# Fitting an antibody to carbon monoxide dehydrogenase

How does an antibody grip a surface rich in glycine, which has no side chain to hold? This site on a bacterial carbon monoxide dehydrogenase, possibly a single domain of it, mixes such bare backbone with charged lysines and hydrophobic side chains. All structures and outcomes here come from computational assessment of the interface, not from experiment.

Target sequence: MKLSATYQLAATREKVFASITDPAVLQRCIDGCEKMLKTSEDSYDAHLRIGVAGLKGNYVGKVQLKDKKPPESYTLILEGKGGPGFVKGTAQIQLIAKTDQTELCCNADVQVGGLIAAIGSRLIEATAKKMMDDFFKKFAQQISTS

Starting antibody variable domains: VH: QVQLQESGPGLVKPSETLSLTCTVSGFSIDDDIAHWVRQAPGKGLEWLGVIIQGGYRVYNTPFTSRLTISVDTSKNQFSLKLSSVTAADTAVYYCARLPDMDINHWGQGTLVTVSS VL: EIVLTQSPDFQSVTPKEKVTITCRASQSVDDFLHWYQQKPDQSPKLLIKHAYERASGIPSRFSGSGSGTDFTLTINSLEAEDAATYYCQQSYSAPATFGQGTKLEIK

Structure prediction before any mutation:
Amino acid sequence: MKLSATYQLAATREKVFASITDPAVLQRCIDGCEKMLKTSEDSYDAHLRIGVAGLKGNYVGKVQLKDKKPPESYTLILEGKGGPGFVKGTAQIQLIAKTDQTELCCNADVQVGGLIAAIGSRLIEATAKKMMDDFFKKFAQQISTS
Amino acid sequence: QVQLQESGPGLVKPSETLSLTCTVSGFSIDDDIAHWVRQAPGKGLEWLGVIIQGGYRVYNTPFTSRLTISVDTSKNQFSLKLSSVTAADTAVYYCARLPDMDINHWGQGTLVTVSS
Amino acid sequence: EIVLTQSPDFQSVTPKEKVTITCRASQSVDDFLHWYQQKPDQSPKLLIKHAYERASGIPSRFSGSGSGTDFTLTINSLEAEDAATYYCQQSYSAPATFGQGTKLEIK
């Protein structure tokens, strides 16, 4: 499934890049994230306790950054596994400088499998869109106050 | 510690409904899910289905017309009903947590015999 | 529905030998393939999850490998207590499915 969104951030592209790669910031911006651990320069392990389309559970996730062109673009490789199913995806993030702001464009391609896939693509899409929007709302708040 | 225990009658007459309960302890079933699996004597394992939070049921294809799985979260119990049974439904029935991150538990199983 | 085919169906083995059991999926299951041991009159016991991860308390003589469609369970010095039936199971797609089983007996 494909998701696209654009967000306006009250920070420079350099600050956005530094913040979006900070595990403490990521942990605060992801609902249900109990741990976010940087495992290498470009990799993170996450432990999540979330509900996905009525399936609550513990998930182990991996996030990898690649194709970095700081401060303007990044590719995220996303993977999550839990009892009710799994998710795999890529997200391409582009940062466009505006006067004292940054426009963040996110384009994601996500695959969902296991038990959670049986609930139907409409509910999964709605949940994924909400999770993405909630993340970036919190992220915008975090970077505008510091 | 997580424990699962199946209970129900060991003998069911043909054409009647087989009814079983799985009692879960050590976690809330709001936080996890449990599957039903059976094994006919001398045969392999057969996945029957699962109910997940929100009332969504996933059944193995041969059982979609006969199987009902339900949950009572206030008692931490799953139930299984299989209607219109025949001798082919004679099996040991398990409730189980299939592979998740670090936890996998099976109940002891309960033999149900379908006989006149 | 994803069919899992195990090989062999049955094997008679001598203690301390290396034993290999295979599981072939009818389509890719990535690494969502798990192995169980079942002794007579007992519930199945998880050995390997996600193709290669030993479950808690499982001896190191058990190992798993593979991804996609071809998977292997290996017992690297069989002990008498390993006489059991072994099953693979996939969690990639509903409905969950099991292989038909591989019975190991001690000579």

Numbering runs sequentially along each chain shown, without an antibody numbering scheme. Each step mutates the running best and is compared with it.

## The aromatic contacts and their surroundings

Is binding lost with light-chain Tyr92Val? Yes, predicted binding declines. In the starting design, this CDR-L3 tyrosine rests against target Phe86, while its backbone hydrogen-bonds to that of target Gly114. The valine variant cannot be placed reliably on the target, but a short branched side chain plausibly covers less of the phenylalanine than a ring does. Tyrosine stays.

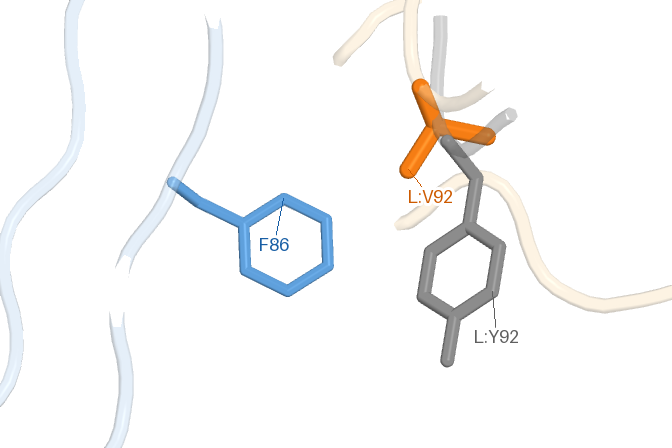
Light-chain Tyr92Val beside target Phe86, with the old side chain gray, the new one orange and the target blue. These views use one predicted model apiece and draw its polar contacts as dashes; the text goes by what most predictions agree on, which may be fewer bonds.

Should I prioritize heavy-chain Tyr56Ile with light-chain Tyr92Gln when choosing which binders to make? No, deprioritize the pair; computed binding falls. It removes two rings, one in CDR-H2 lying against target Ile119 and the other against target Phe86. With no trustworthy model of the new complex, the loss cannot be assigned to either, and neither mutation is kept.

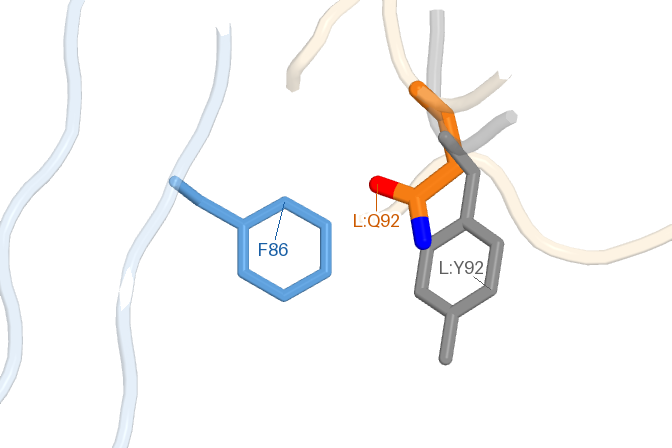
Light-chain Tyr92Gln beside target Phe86.

Will light-chain Phe32Glu and Tyr92Leu let the binder engage the target more strongly? No, less strongly, according to the prediction. Both original rings touch target Phe86, and light-chain Phe32, in CDR-L1, also meets target Lys81. The new contacts are uncertain. Glutamate could in principle pair with the lysine, but losing both aromatic surfaces may outweigh that attraction. Both rings stay.

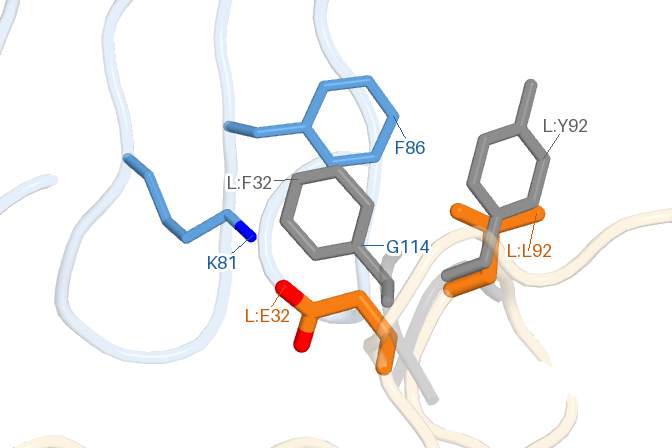
Light-chain Tyr92Leu and Phe32Glu with target Lys81, Phe86 and Gly114.

Is binding to the target worse or better with heavy-chain Asp31Tyr and light-chain Phe32Trp? Neither; it is modelled as about unchanged. In CDR-H1, tyrosine still touches target Arg49 but gives up the aspartate's salt bridge to it. Tryptophan keeps the contacts with target Lys81 and Phe86 and adds Gly85, while heavy-chain Val50 loses touch with target Leu115. The gains and losses may cancel, and the starting design remains the running best.

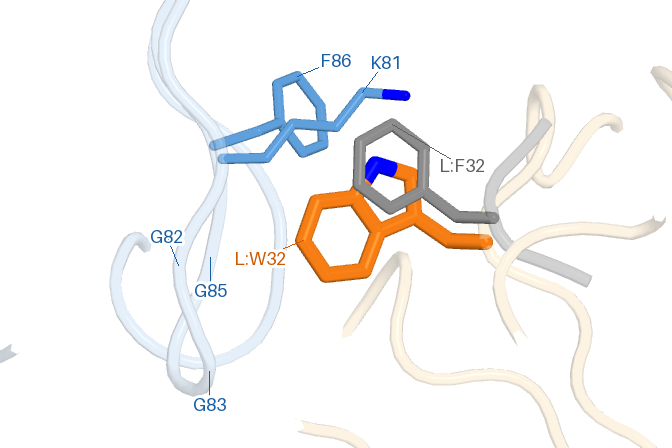
Light-chain Phe32Trp with target Lys81, Gly85, Phe86 and nearby glycines.

## The heavy-chain loops

What is the expected binding outcome of heavy-chain Gly54Tyr and Val58Ile? Probably unchanged binding. In CDR-H2, the glycine only grazes the target's own Gly54, whereas tyrosine settles against target Ala53. The valine just reaches target Ala118, whereas isoleucine lies against both it and target Leu115. The added contacts bring no clear benefit, for reasons the structure does not reveal, and the pair is set aside.

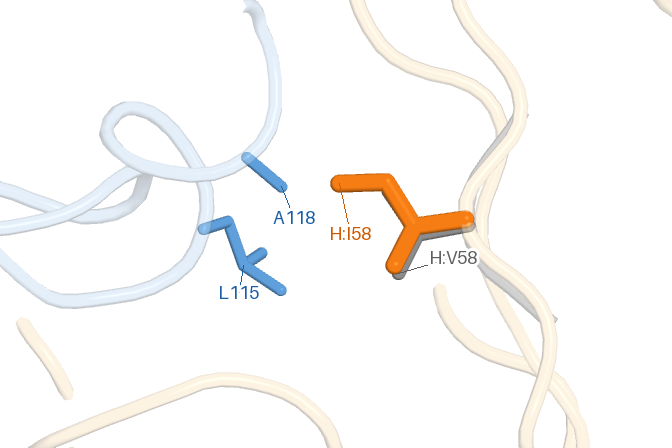
Heavy-chain Val58Ile with target Leu115 and Ala118.

Is binding lost with heavy-chain Ile52Asp and Asp100His? Yes, it is predicted to decline. The CDR-H2 isoleucine contacts target Leu55, and the CDR-H3 aspartate lies against target Gly83. How the variant sits is unresolved. Placing a charge beside leucine may cost hydration without supplying a partner, although the histidine could also contribute. Both mutations are dropped.

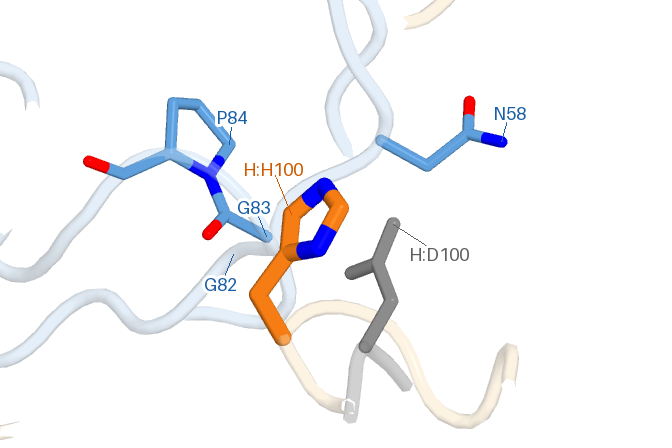
Heavy-chain Asp100His, with the variant laid onto the earlier design's pose, near target Asn58, Gly82, Gly83 and Pro84.

## Around target Leu115 and Phe86

Should I prioritize light-chain Ala94Met? Yes, prioritize it; predicted binding rises. This CDR-L3 alanine makes no lasting contact, but methionine reaches target Gly114 and Leu115, and heavy-chain Ile33 now meets that leucine too. A long, flexible, nonpolar side chain seems to span a gap to the start of the target's helix that alanine leaves open. This variant becomes the running best.

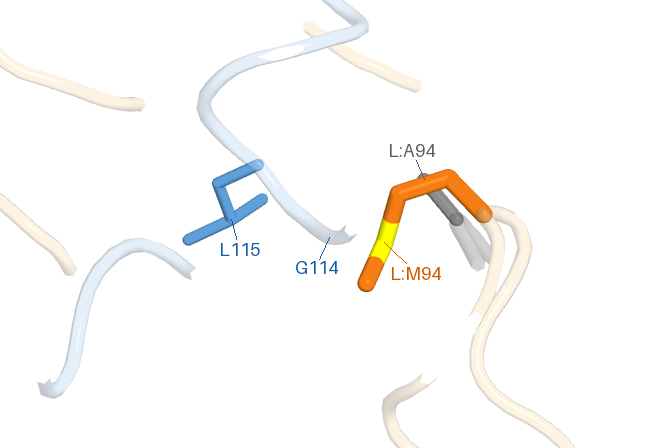
Light-chain Ala94Met with target Gly114 and Leu115.

Will light-chain Tyr92Trp let the binder engage the target more strongly? No, far less strongly in the prediction. In the running best, the tyrosine hydrogen-bonds to target Gln111 in addition to its contacts with target Phe86 and Gly114. No dependable arrangement emerges for tryptophan, which is bulkier and lacks the hydroxyl. Being aromatic is apparently not enough at this position, and tyrosine stays.

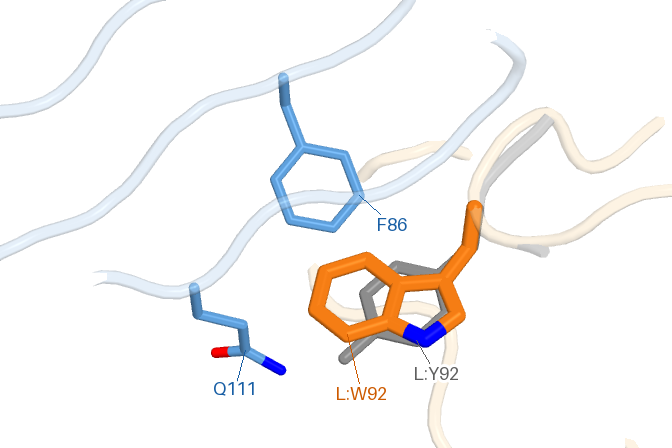
Light-chain Tyr92Trp with target Phe86 and Gln111.

Is binding worse or better with heavy-chain Ile52Phe and light-chain Asp30Tyr? Much worse, as computed. The isoleucine sits against target Leu55, and the CDR-L1 aspartate forms a salt bridge with target Lys88. The variant's placement is uncertain, so crowding by the phenylalanine and loss of the charge pair are both possible causes. Neither mutation goes forward.

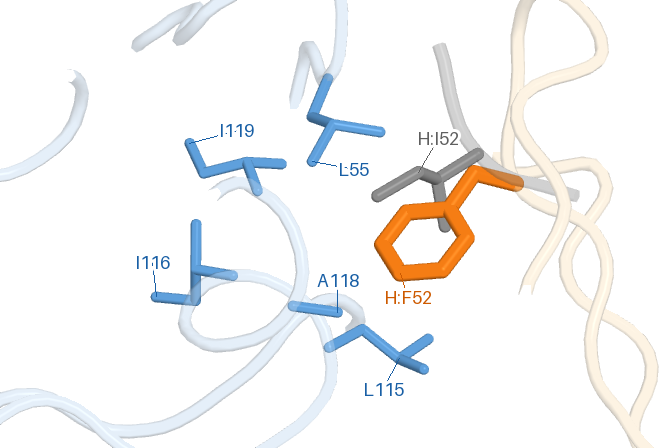
Heavy-chain Ile52Phe among target Leu55, Leu115, Ile116, Ala118 and Ile119.

What is the expected outcome of heavy-chain Val50Leu with light-chain Met94Leu? Probably diminished binding. The CDR-H2 valine and the methionine both touch target Leu115, and the methionine also meets target Gly114. The new complex is too uncertain to read. Since both replacements remain hydrophobic, shape and reach probably matter at one or both positions. The running best is retained.

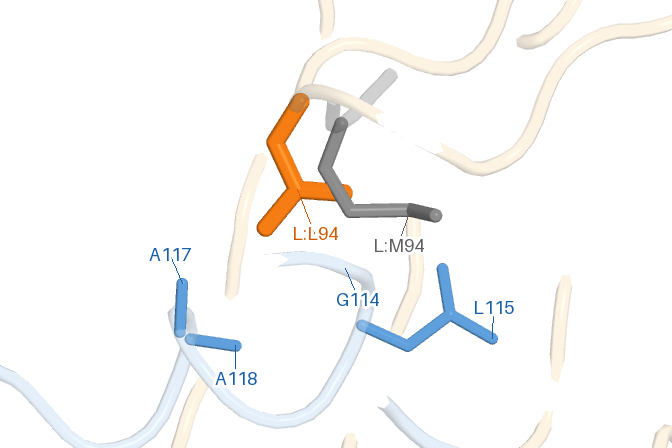
Light-chain Met94Leu with target Gly114, Leu115, Ala117 and Ala118.

Is binding lost with light-chain Asp31Tyr and Phe32Trp? Yes, predicted binding declines sharply. The aspartate forms a salt bridge with target Lys81, and the phenylalanine rests on that lysine and target Phe86. The variant has no reliable bound structure and is dropped. The same tryptophan is tolerated in an earlier pairing, so suspicion falls on the lost charge or on crowding between two large neighbours.

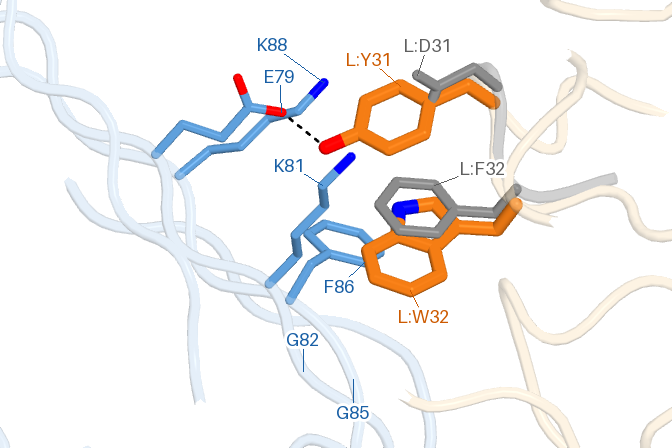
Light-chain Phe32Trp and Asp31Tyr near target Glu79, Lys81, Phe86 and Lys88.

## The glycine-rich turn and the flanking lysines

Should I prioritize heavy-chain Tyr56Ile with Leu98Gln? Yes; modelled binding rises, and the pair joins the running best. Isoleucine preserves the tyrosine's contact with target Ile119. In CDR-H3, glutamine replaces a leucine that has no regular target partner and hydrogen-bonds to the backbone of target Gly83, while heavy-chain Met101 gains contact with target Gly85. An amide suits exposed backbone, which may explain the gain, but neither mutation is tested alone.

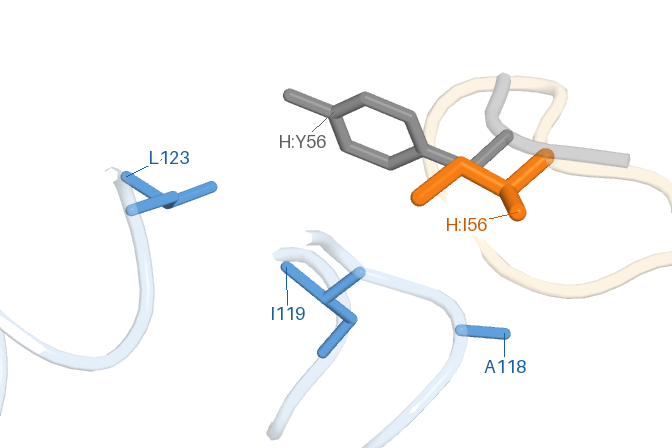
Heavy-chain Tyr56Ile with target Ala118, Ile119 and Leu123.

Will light-chain Asp31Glu and Pro95Asn let the binder engage more strongly? Yes, more strongly by prediction, and both are carried forward. By this step the aspartate has no persistent contact; the longer glutamate forms a salt bridge with target Lys88, despite approaching the like charge of target Glu79. Neither proline nor asparagine holds the target from its place in CDR-L3.

Elsewhere, light-chain Glu53 pairs with target Lys81, and light-chain Met94 shifts from target Leu115 to Ala117 and Ala118. The benefit could come from charge pairing, from a loop freed of proline's constraint, or from both.

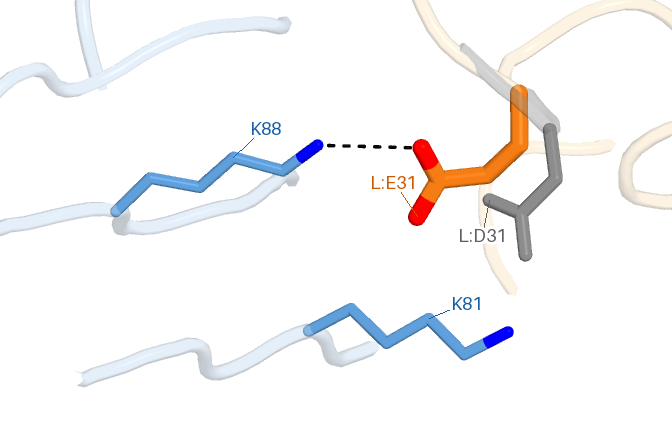
Light-chain Asp31Glu with target Lys81 and Lys88.

Is binding worse or better with light-chain Tyr92Val and Ser93Tyr? Far worse, as modelled, so neither is kept. Valine retains the contact with target Phe86 and the backbone bond to target Gly114 but loses the hydrogen bond to target Gln111. The serine brushes that glycine, while its replacement finds no stable partner.

Heavy-chain Met101 also loses its backbone bond to target Gly83, and light-chain Phe32 parts from target Lys81. The disturbance appears to spread across both chains, and the decline agrees with the result for valine alone.

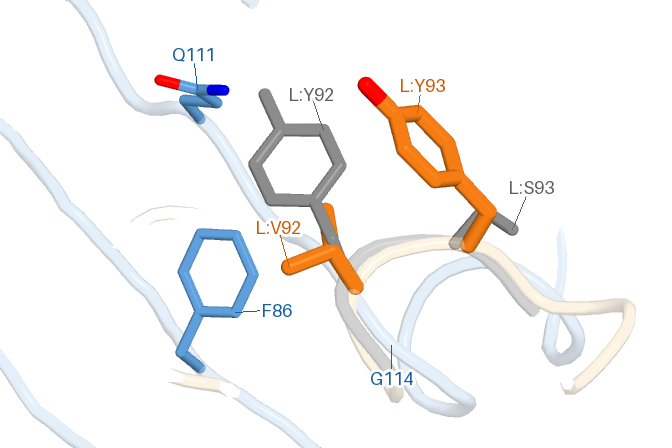
Light-chain Tyr92Val and Ser93Tyr with target Phe86, Gln111 and Gly114.

## From target Lys56 to Val60

What is the expected binding outcome of heavy-chain Gln53Val? Probably little change. The CDR-H2 glutamine hydrogen-bonds to the backbone of target Lys56, whereas valine makes no consistent contact. Heavy-chain Asp31 now leans on that lysine. Target Lys81 meanwhile trades light-chain Phe32 and Glu53 for heavy-chain Met101 and light-chain His50. These adjustments may make up for the missing bond, but glutamine stays.

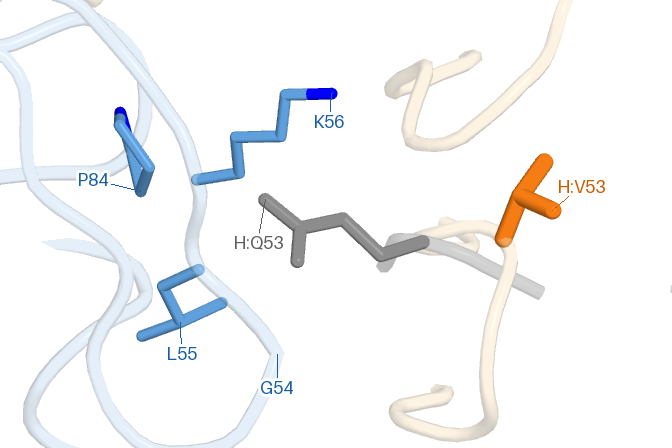
Heavy-chain Gln53Val with target Gly54, Leu55, Lys56 and Pro84.

Is binding lost with heavy-chain Asp100Phe and light-chain Ser93Arg? No, it is predicted to be preserved. The aspartate only skims target Gly82 and Gly83, whereas phenylalanine lies against target Val60, Lys81 and Gly82. Arginine, like serine, hardly reaches target Gly114. Light-chain Met94 regains target Leu115, and the salt bridge to target Lys81 passes from light-chain Glu53 to Glu31. Both positions seem to have room for these larger residues, but without a clear gain the pair is not adopted.

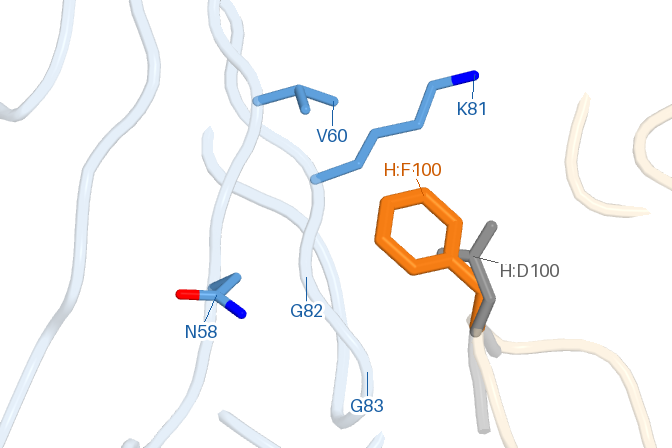
Heavy-chain Asp100Phe with target Asn58, Val60, Lys81, Gly82 and Gly83.

Should I prioritize heavy-chain Ile33Tyr with Met101Tyr? No, deprioritize them; computed binding falls steeply. In CDR-H1, tyrosine keeps the isoleucine's contacts with target Pro84 and Leu115. In CDR-H3, the methionine touches target Gly85 and Phe86 and bonds backbone to backbone with target Gly83; its replacement gives up all of this for target Val60. Target Lys81 again switches from light-chain Glu53 to Glu31. Losing hold of the turn is the likelier cause, though the mutations are not separated, and neither is kept.

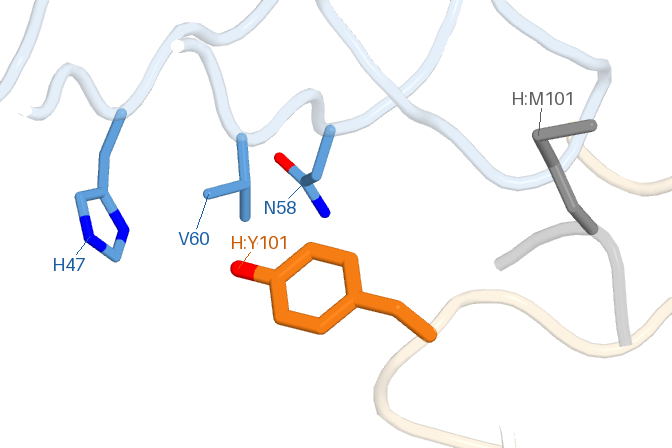
Heavy-chain Met101Tyr, with the old binder laid onto the new pose, near target His47, Asn58 and Val60.

## The interface as a whole

Which design comes out best? It carries heavy-chain Tyr56Ile and Leu98Gln with light-chain Asp31Glu, Ala94Met and Pro95Asn, and its predicted binding is far better than that of the start.

Its sequences are: VH: QVQLQESGPGLVKPSETLSLTCTVSGFSIDDDIAHWVRQAPGKGLEWLGVIIQGGIRVYNTPFTSRLTISVDTSKNQFSLKLSSVTAADTAVYYCARQPDMDINHWGQGTLVTVSS VL: EIVLTQSPDFQSVTPKEKVTITCRASQSVDEFLHWYQQKPDQSPKLLIKHAYERASGIPSRFSGSGSGTDFTLTINSLEAEDAATYYCQQSYSMNATFGQGTKLEIK

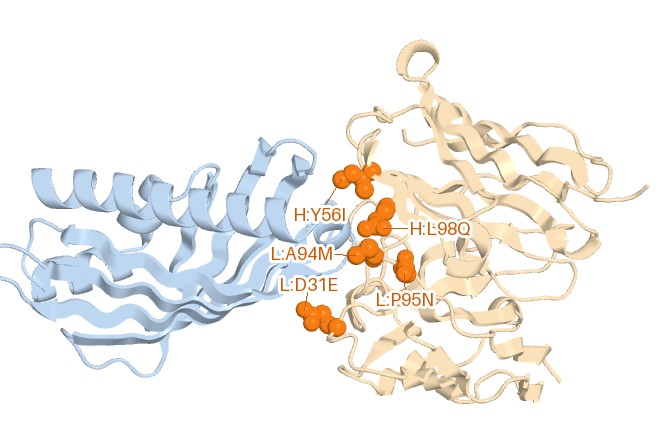
The final complex, with the target pale blue, the binder pale orange and side chains that differ from the start as orange spheres.

What does this target want from a binder? The predictions favor light-chain Phe32 and Tyr92 against target Phe86, with the tyrosine also hydrogen-bonding to target Gln111 and Gly114. Along the target's helix, from Leu115 to Ile119, they favor nonpolar side chains: heavy-chain Ile33, Val50, Ile52 and Ile56, plus light-chain Met94, the only gain traced to a single mutation.

At the glycine-rich turn, the favored design bonds to the backbone of target Gly83 through heavy-chain Gln98 and Met101. Acidic residues meet the target's lysines, with light-chain Asp30 and Glu31 at Lys88, light-chain Glu53 at Lys81, and heavy-chain Asp31 at Lys56.

What is best avoided? The predictions argue against replacing light-chain Tyr92, since every variant that does so fares worse. On the weaker evidence of paired mutations, they also disfavor tyrosine in place of the CDR-L1 acids or heavy-chain Met101, and a charge or ring in place of heavy-chain Ile52. Extra contact alone, as from heavy-chain Tyr54 or Phe100, is no assurance of better predicted binding.